The binder covers a surface formed by one face of a long target helix, part of a second helix and the loops beside them. The target is an RWD domain-containing protein from the virilis group of fruit flies, possibly just one domain of it.

Target sequence: MSECEEAERKDKLESVARFNKNLQSNEVLTLHYLGLPYMVLCRSPQLRLKVPLSTCNYLDGETEGIALQLIFTCPANYPLQLPIVEMVEKRNVNRELDKKLREEIAVALEQHLGLYMIVPVVTRVQMLLNNELRHH

Starting binder, a 76-residue minibinder: NSEEDDEIVREFFKAFLKAQIKYLKKSKDPQAKILLKVAKALLKEVEEAPGNISEEIIDRIEDLGNAVNPVQLADQ

Predicted complex (target, then binder):
């Protein structure tokens, strides 16, 4: 591949990379405007975000309150490639709830391929945590 | 090669636009009908463009994606 052809290829692929970077930056800006709590863990080589979730009784300090952190790791071609979503710092998340959360996260991701996925996933997980409280 | 790269880029933007169209068809937000028409027109432009997709078209696709975001949020 000549230097001219390689430079031209980089320009074409860079337009795709720039497009995805702009969409990812806009999704983070959207979280800010919505007032959702989040922390940017890093922006390079991949965007990583941490989003805390809890039930209201956890915030009130009750020992039975449910809480966790979602970590999204966004590949360069996100949102046309799914992010890796990890659950960390879990409180009162038993094995059954953990399995249900993993299954619902996977469904939400697939349903939003090509779209912004963070808010839909956060919303689905928050609803599941709240629903778990009601069934006690 | 240059022709293979052109096709990779074209398929990328086609996939992105098809994802927007799929969502907009099911959305009940008032703006979804308008954005659906824009997305379908952009998809046709991408499919019919000879060779490289212009930066002007890419910018319009980005604007569409950013416009779909508030529709998606309203549906949450």
């Amino acid at each position: 591949m000549s230097e001219c052809e390689e430079a031209e290829r980089k320009d074409k692929l860079e337009s795709v990379a720039r497009f995805n970077k702009n969409l990812q930056s806009n999704e983070v800006l959207t979280l800010h405007y919505l007032g959702l709590p989040y922390m940017v863990l890093c922006r390079s080589p991949q965007l990583r975000l941490k989003v805390p979730l809890s039930t209201c009784n956890y915030l009130d300090g009750e020992t039975e309150g449910i809480a966790l952190q979602l970590i999204f790791t966004c590949p360069a071609n996100y949102p046309l490639q799914l992010p890796i979503v990890e659950m960390v710092e879990k409180r009162n998340v038993n094995r059954e709830l953990d399995k249900k959360l993993r299954e619902e996260i996977a469904v939400a991701l697939e349903q939003h391929l090509g779209l912004y996925m963070i808010v839909p996933v956060v919303t689905r997980v928050q609803m599941l945590l709240n629903n778990e409280l009601r069934h006690h | 090669n240059s022709e293979e790269d052109d096709e990779i880029v074209r398929e990328f933007f086609k996939a992105f636009l098809k994802a927007q169209i799929k969502y907009l068809k099911k959305s009940k937000d008032p703006q979804a009908k308008i954005l659906l028409k824009v997305a379908k027109a952009l998809l046709k432009e991408v499919e019919e463009a000879p060779g490289n997709i212009s930066e002007e078209i890419i910018d319009r696709i980005e604007d569409l994606g950013n416009a779909v975001n508030p529709v998606q949020l309203a549906d949450q």

All structures and binding effects here are model predictions, so experiments might disagree. Each mutant alters the working design, the best binder so far.

## Mutant 1

Problem: Binder Asp5, in helix 1, forms a salt bridge with target Arg9, while Ile58, in helix 3, grazes target Ser15 and Phe19. What does D5P+I58L do to predicted affinity?

Solution: Lowers it sharply. Leu58 stays peripheral, and Pro5 meets Arg9 without the salt bridge. Proline may also unsettle the helix.

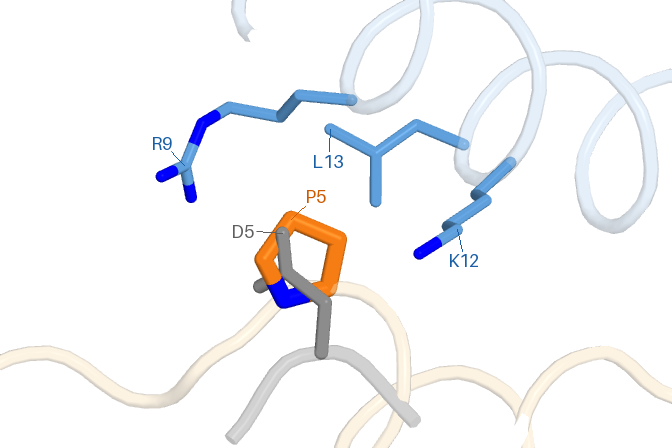
D5P beside target Arg9, Lys12 and Leu13, with the old side chain gray, the new one orange and the target blue. Only one of the repeated predictions is pictured each time, with dashes for its possible hydrogen bonds; the discussion ignores those that don't recur across predictions.

## Mutant 2

Problem: Binder Phe13 rests on target Val16 and Phe19; Glu62 touches target Phe19 and hydrogen-bonds to Asn22. True or false: F13Y+E62T is predicted to bind less tightly than the working design.

Solution: True. Tyr13 loses Val16 and the shorter Thr62 loses Asn22. Either could be responsible.

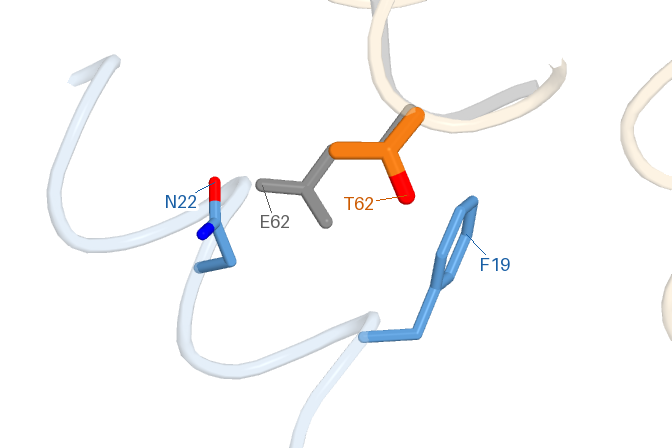
E62T with target Phe19 and Asn22.

## Mutant 3

Problem: Binder Phe13 covers target Val16 and Phe19; Gln72 touches target Leu115 and hydrogen-bonds to Tyr116's backbone. What happens with F13N+Q72D?

Solution: Predicted binding gets much weaker, with no reliable placement of the binder. Small polar side chains probably cover these greasy spots poorly.

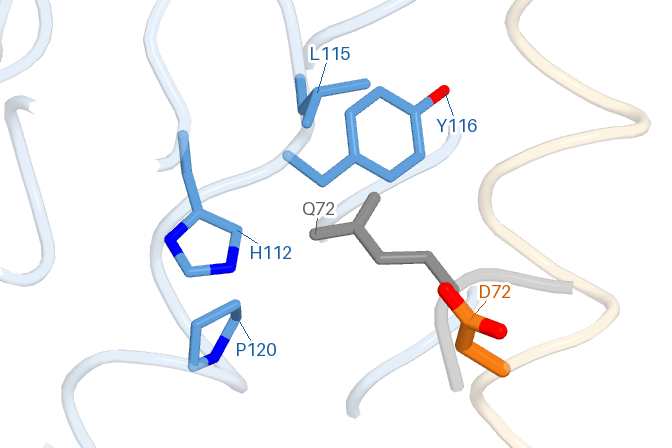
Q72D, overlaid on the earlier pose, near target His112, Leu115 and Tyr116.

## Mutant 4

Problem: Binder Glu62 meets target Phe19 and Asn22, and Leu73 lies against target Leu34 and Val119. What does E62S+L73F do to predicted affinity?

Solution: Lowers it. Ser62 keeps both partners and Phe73 adds target Thr30, so the contacts offer no clear explanation.

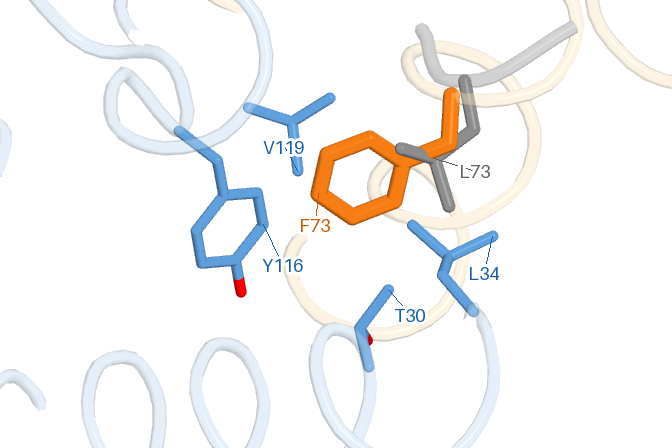
L73F with target Thr30, Leu34 and Val119.

## Mutant 5

Problem: Binder Phe13 sits on target Val16 and Phe19; Asn69 hydrogen-bonds to target Thr30 and touches Tyr116. True or false: F13W+N69F weakens predicted binding.

Solution: True, and by a lot. Both rings keep those neighbors, but the Thr30 hydrogen bond disappears and contacts rearrange at the start of helix 1. The extra bulk may shift the binder.

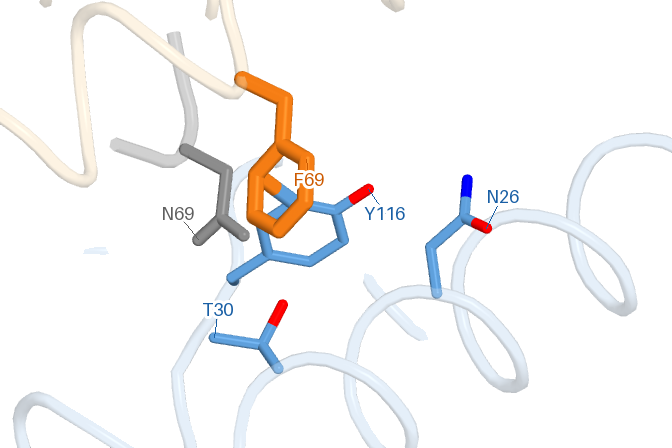
N69F with target Asn26, Thr30 and Tyr116.

## Mutant 6

Problem: Binder Phe13 contacts target Val16 and Phe19, and Asn66 hydrogen-bonds to target Asn26 and Tyr116. What happens with F13E+N66L?

Solution: Predicted binding drops steeply, and the pose becomes uncertain. A charge against a hydrophobic patch is a likely cause, though leucine also cannot make Asn66's hydrogen bonds.

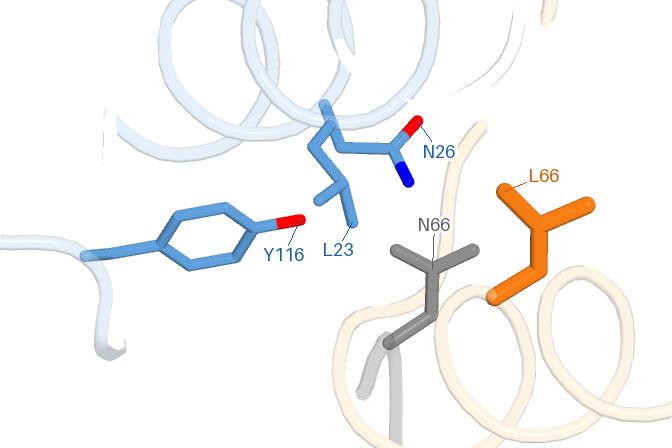
N66L with target Leu23, Asn26 and Tyr116.

## Mutant 7

Problem: Binder Phe12 nestles among target Val16, Phe19, Asn20 and Leu80; Glu62 meets target Phe19 and Asn22. What does F12Y+E62Q do to predicted affinity?

Solution: Raises it, making this the working design. Tyr12 keeps the ring's packing and adds a hydrogen bond to target Asn20, a plausible source of the gain. Gln62 retains both neighbors, here without its hydrogen bond, and shedding the charge may also contribute.

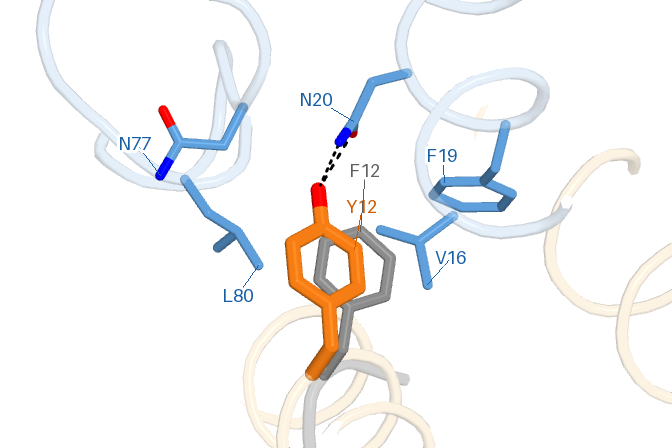
F12Y among target Val16, Phe19, Asn20 and Leu80.

## Mutant 8

Problem: Binder Ala19 touches target Gly114, and Gln76, the last residue, touches target Pro120. True or false: A19L+Q76L is predicted to bind less tightly.

Solution: False; it binds more tightly in the model, and both mutations carry forward. Leu19 adds target Leu113 and Leu76 adds Val119, probably burying more hydrophobic surface. Binder Tyr12 also gains a hydrogen bond to target Asn77's backbone.

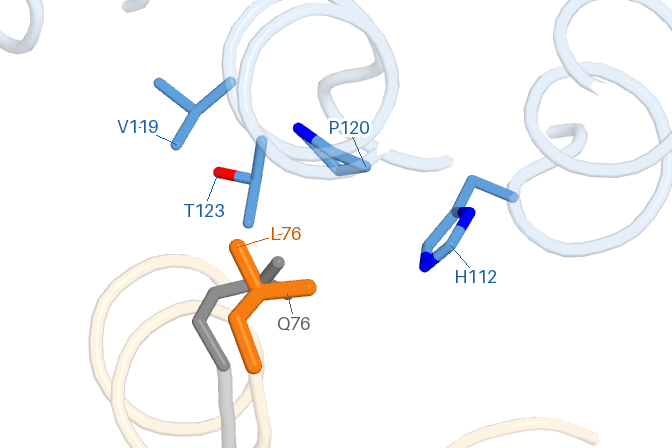
Q76L with target Val119, Pro120 and Thr123.

## Mutant 9

Problem: Binder Ile61 leans on target Phe19, and Leu76 on target Val119 and Pro120. What happens with I61K+L76Y?

Solution: Predicted binding gets far weaker, with no dependable pose. Burying lysine beside Phe19 is probably costly, though the larger Tyr76 may share the blame.

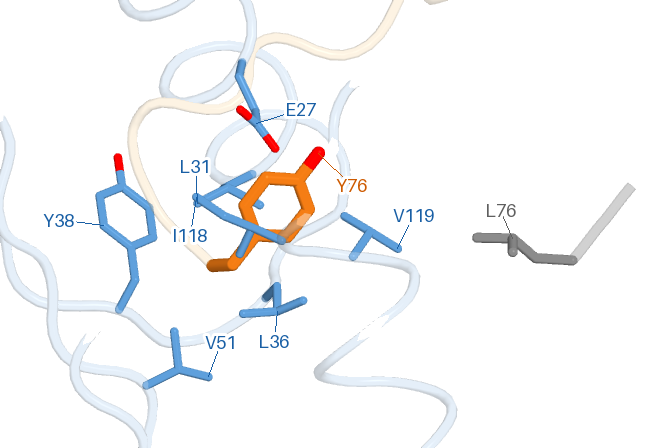
L76Y, overlaid on the earlier pose, with target residues including Leu31, Ile118 and Val119.

## Mutant 10

Problem: Binder Gln72 touches target His112 and Leu115 and hydrogen-bonds to Tyr116's backbone; Leu73 contacts target Leu34 and Val119. What does Q72E+L73A do to predicted affinity?

Solution: Lowers it. Neither new residue holds a consistent contact, and binder Asn69 and Leu76 lose interactions too. Adding charge while removing hydrophobic bulk seems to loosen this end of helix 3.

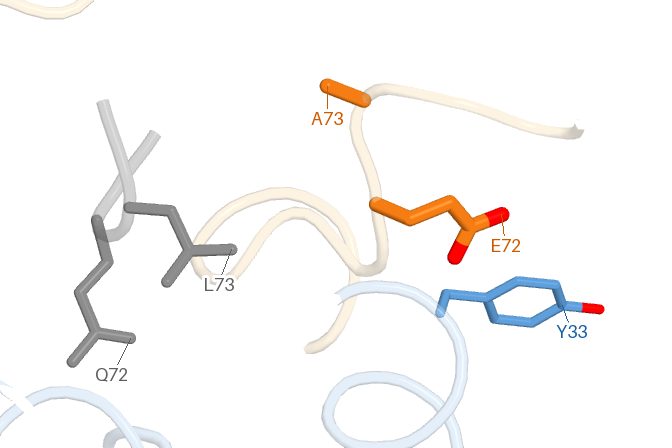
Q72E+L73A near target Tyr33, with the old binder overlaid on the new pose.

## Mutant 11

Problem: Binder Gln72 meets target His112, Leu115 and Tyr116, while Leu76 covers target Val119 and Pro120. True or false: Q72M+L76M weakens predicted binding.

Solution: False; it is roughly equal, and the working design stays. Met72 keeps only Leu115, and Met76 trades Val119 for Thr123. New contacts, such as binder Tyr23 with target Leu113, may offset the losses.

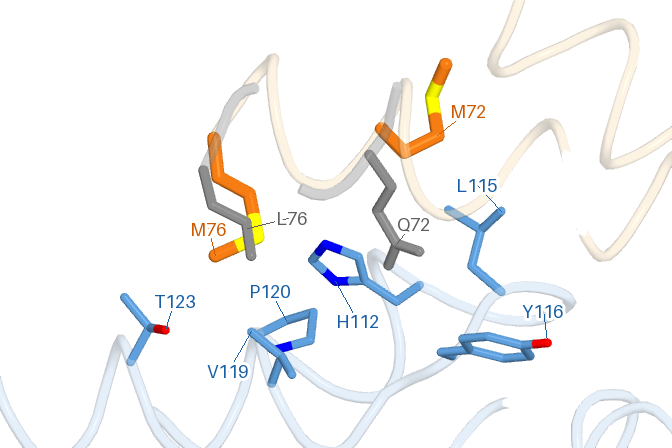
Q72M+L76M with target Leu115, Val119, Pro120 and Thr123.

## Mutant 12

Problem: Binder Ala15 only brushes target Leu80, and Gln72 hydrogen-bonds to target Tyr116's backbone. What happens with A15K+Q72M?

Solution: Predicted binding hardly changes, so neither mutation is kept. Lys15 remains peripheral. Met72 lies against target His112, Leu115, Tyr116 and Pro120, perhaps replacing the hydrogen bond with packing.

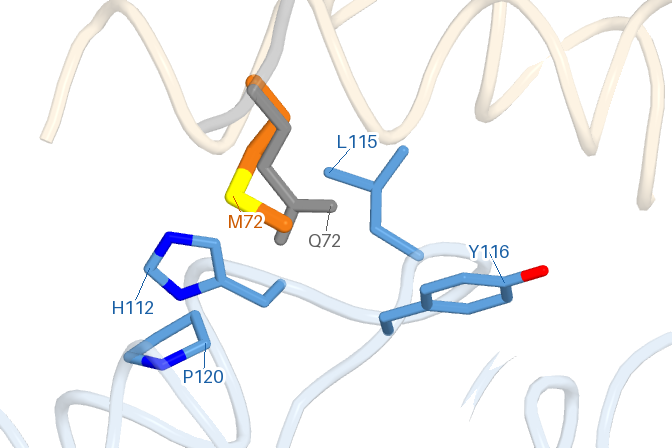
Q72M with target His112, Leu115, Tyr116 and Pro120.

## Mutant 13

Problem: Binder Val9 touches target Val16, and Phe16 sits among target Phe19, Leu23 and Leu80. What does V9M+F16E do to predicted affinity?

Solution: Lowers it greatly, leaving the pose unresolved. A carboxylate in that hydrophobic cluster is the likelier cause, although Met9 is not tested alone.

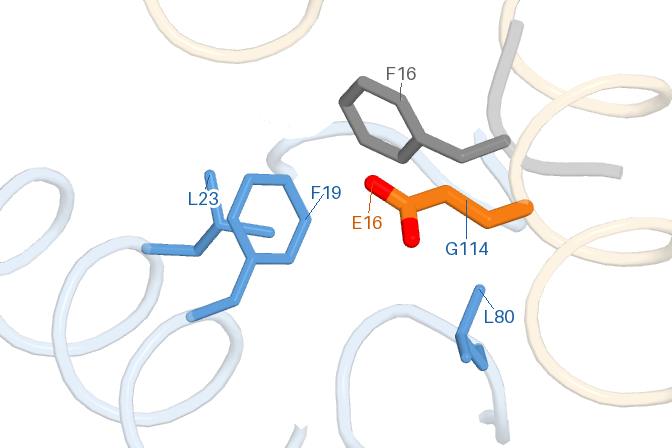
F16E with target Phe19, Leu23 and Leu80.

## Mutant 14

Problem: Binder Leu19 contacts target Leu113 and Gly114, and Glu55 forms a salt bridge with target Arg18. True or false: L19N+E55D is predicted to bind less tightly.

Solution: False; the prediction is about level, and the working design stands. Asn19 keeps both neighbors, while Asp55 scarcely reaches Arg18. Neither the leucine nor the salt bridge appears essential.

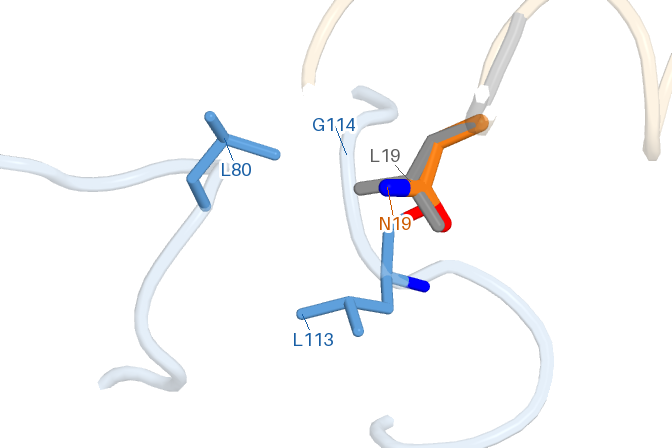
L19N with target Leu80, Leu113 and Gly114.

## Mutant 15

Problem: Binder Gln20 hydrogen-bonds to target Gly114's backbone, and Asn66 to target Asn26 and Tyr116. What happens with Q20N+N66Y?

Solution: Predicted binding improves, and this becomes the working design. Binder Asn20 preserves the backbone bond. Tyr66 gives up its hydrogen bonds but spreads across target Asn22, Leu23 and Asn26, and that broader packing may explain the gain.

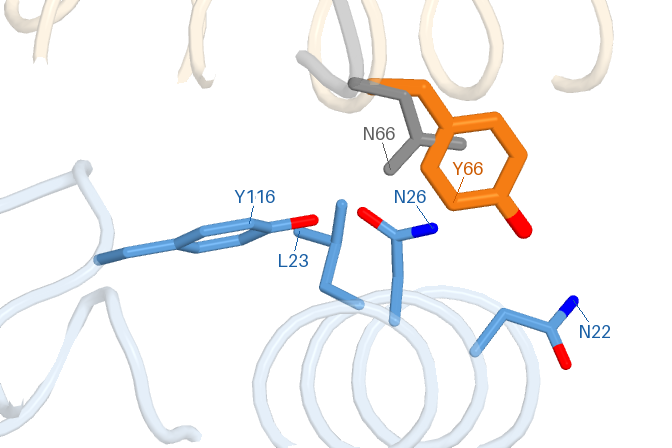
N66Y with target Asn22, Leu23, Asn26 and Tyr116.

## Mutant 16

Problem: Binder Val9 fits against target Lys12 and Val16, and Leu76 against target Val119 and Pro120. What does V9L+L76N do to predicted affinity?

Solution: Lowers it. Leu9 only skims its neighbors, Asn76 finds no lasting contact, and binder Gln72 loses packing. Leucine may fit worse than compact valine, and asparagine probably suits the hydrophobic Val119 site poorly.

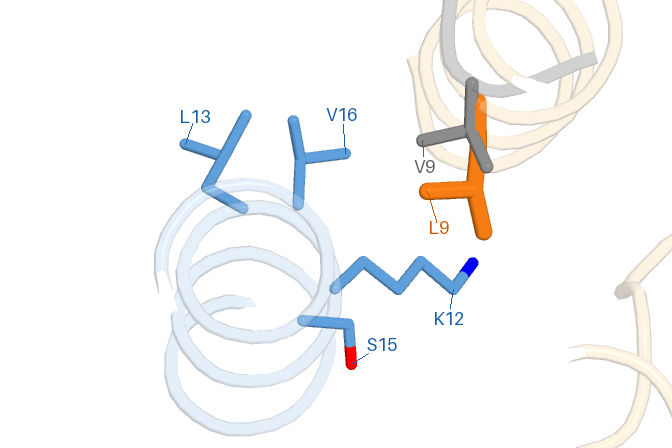
V9L with target Lys12, Ser15 and Val16.

## What this target wants

The best design is mutant 15, carrying F12Y+A19L+Q20N+E62Q+N66Y+Q76L. It is predicted to bind far better than the start, with a confidently modelled interface.

Final sequence: NSEEDDEIVREYFKAFLKLNIKYLKKSKDPQAKILLKVAKALLKEVEEAPGNISEEIIDRIQDLGYAVNPVQLADL

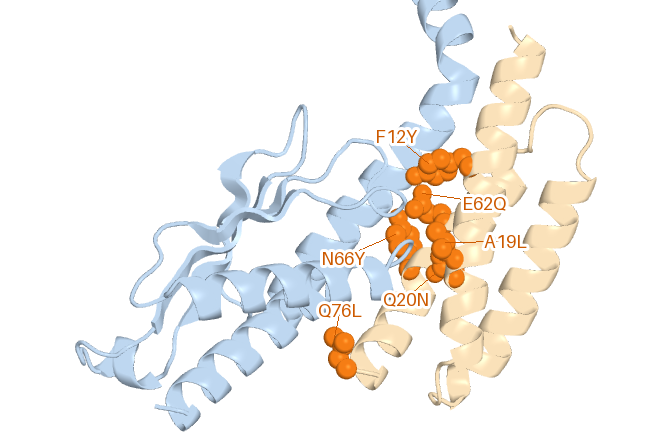
The final complex, with the target pale blue, the binder pale orange and side chains changed from the start as orange spheres.

Because mutations come in pairs, individual preferences are inferences. The predictions favor a hydrophobic center, with binder Val9, Phe13, Phe16 and Ile61 covering target Val16, Phe19, Leu23 and Leu80. Beside it, they favor tyrosine at binder positions 12 and 66, where rings can span mixed polar and greasy surface.

Polar anchors in the favored design are binder Asn20 to target Gly114's backbone, Gln62 to target Asn22, and Asn69 to target Thr30. At the binder's far end, the predictions favor Leu73 and Leu76 around target Val119, with glutamine or methionine at 72. Binder positions 15, 19 and 55 look more forgiving.

The predictions argue against charges at binder positions 13, 16, 61 and 72, proline at 5, and shortening the side chain at 62. Every mutant that replaces Phe13 fares worse, even with another aromatic ring.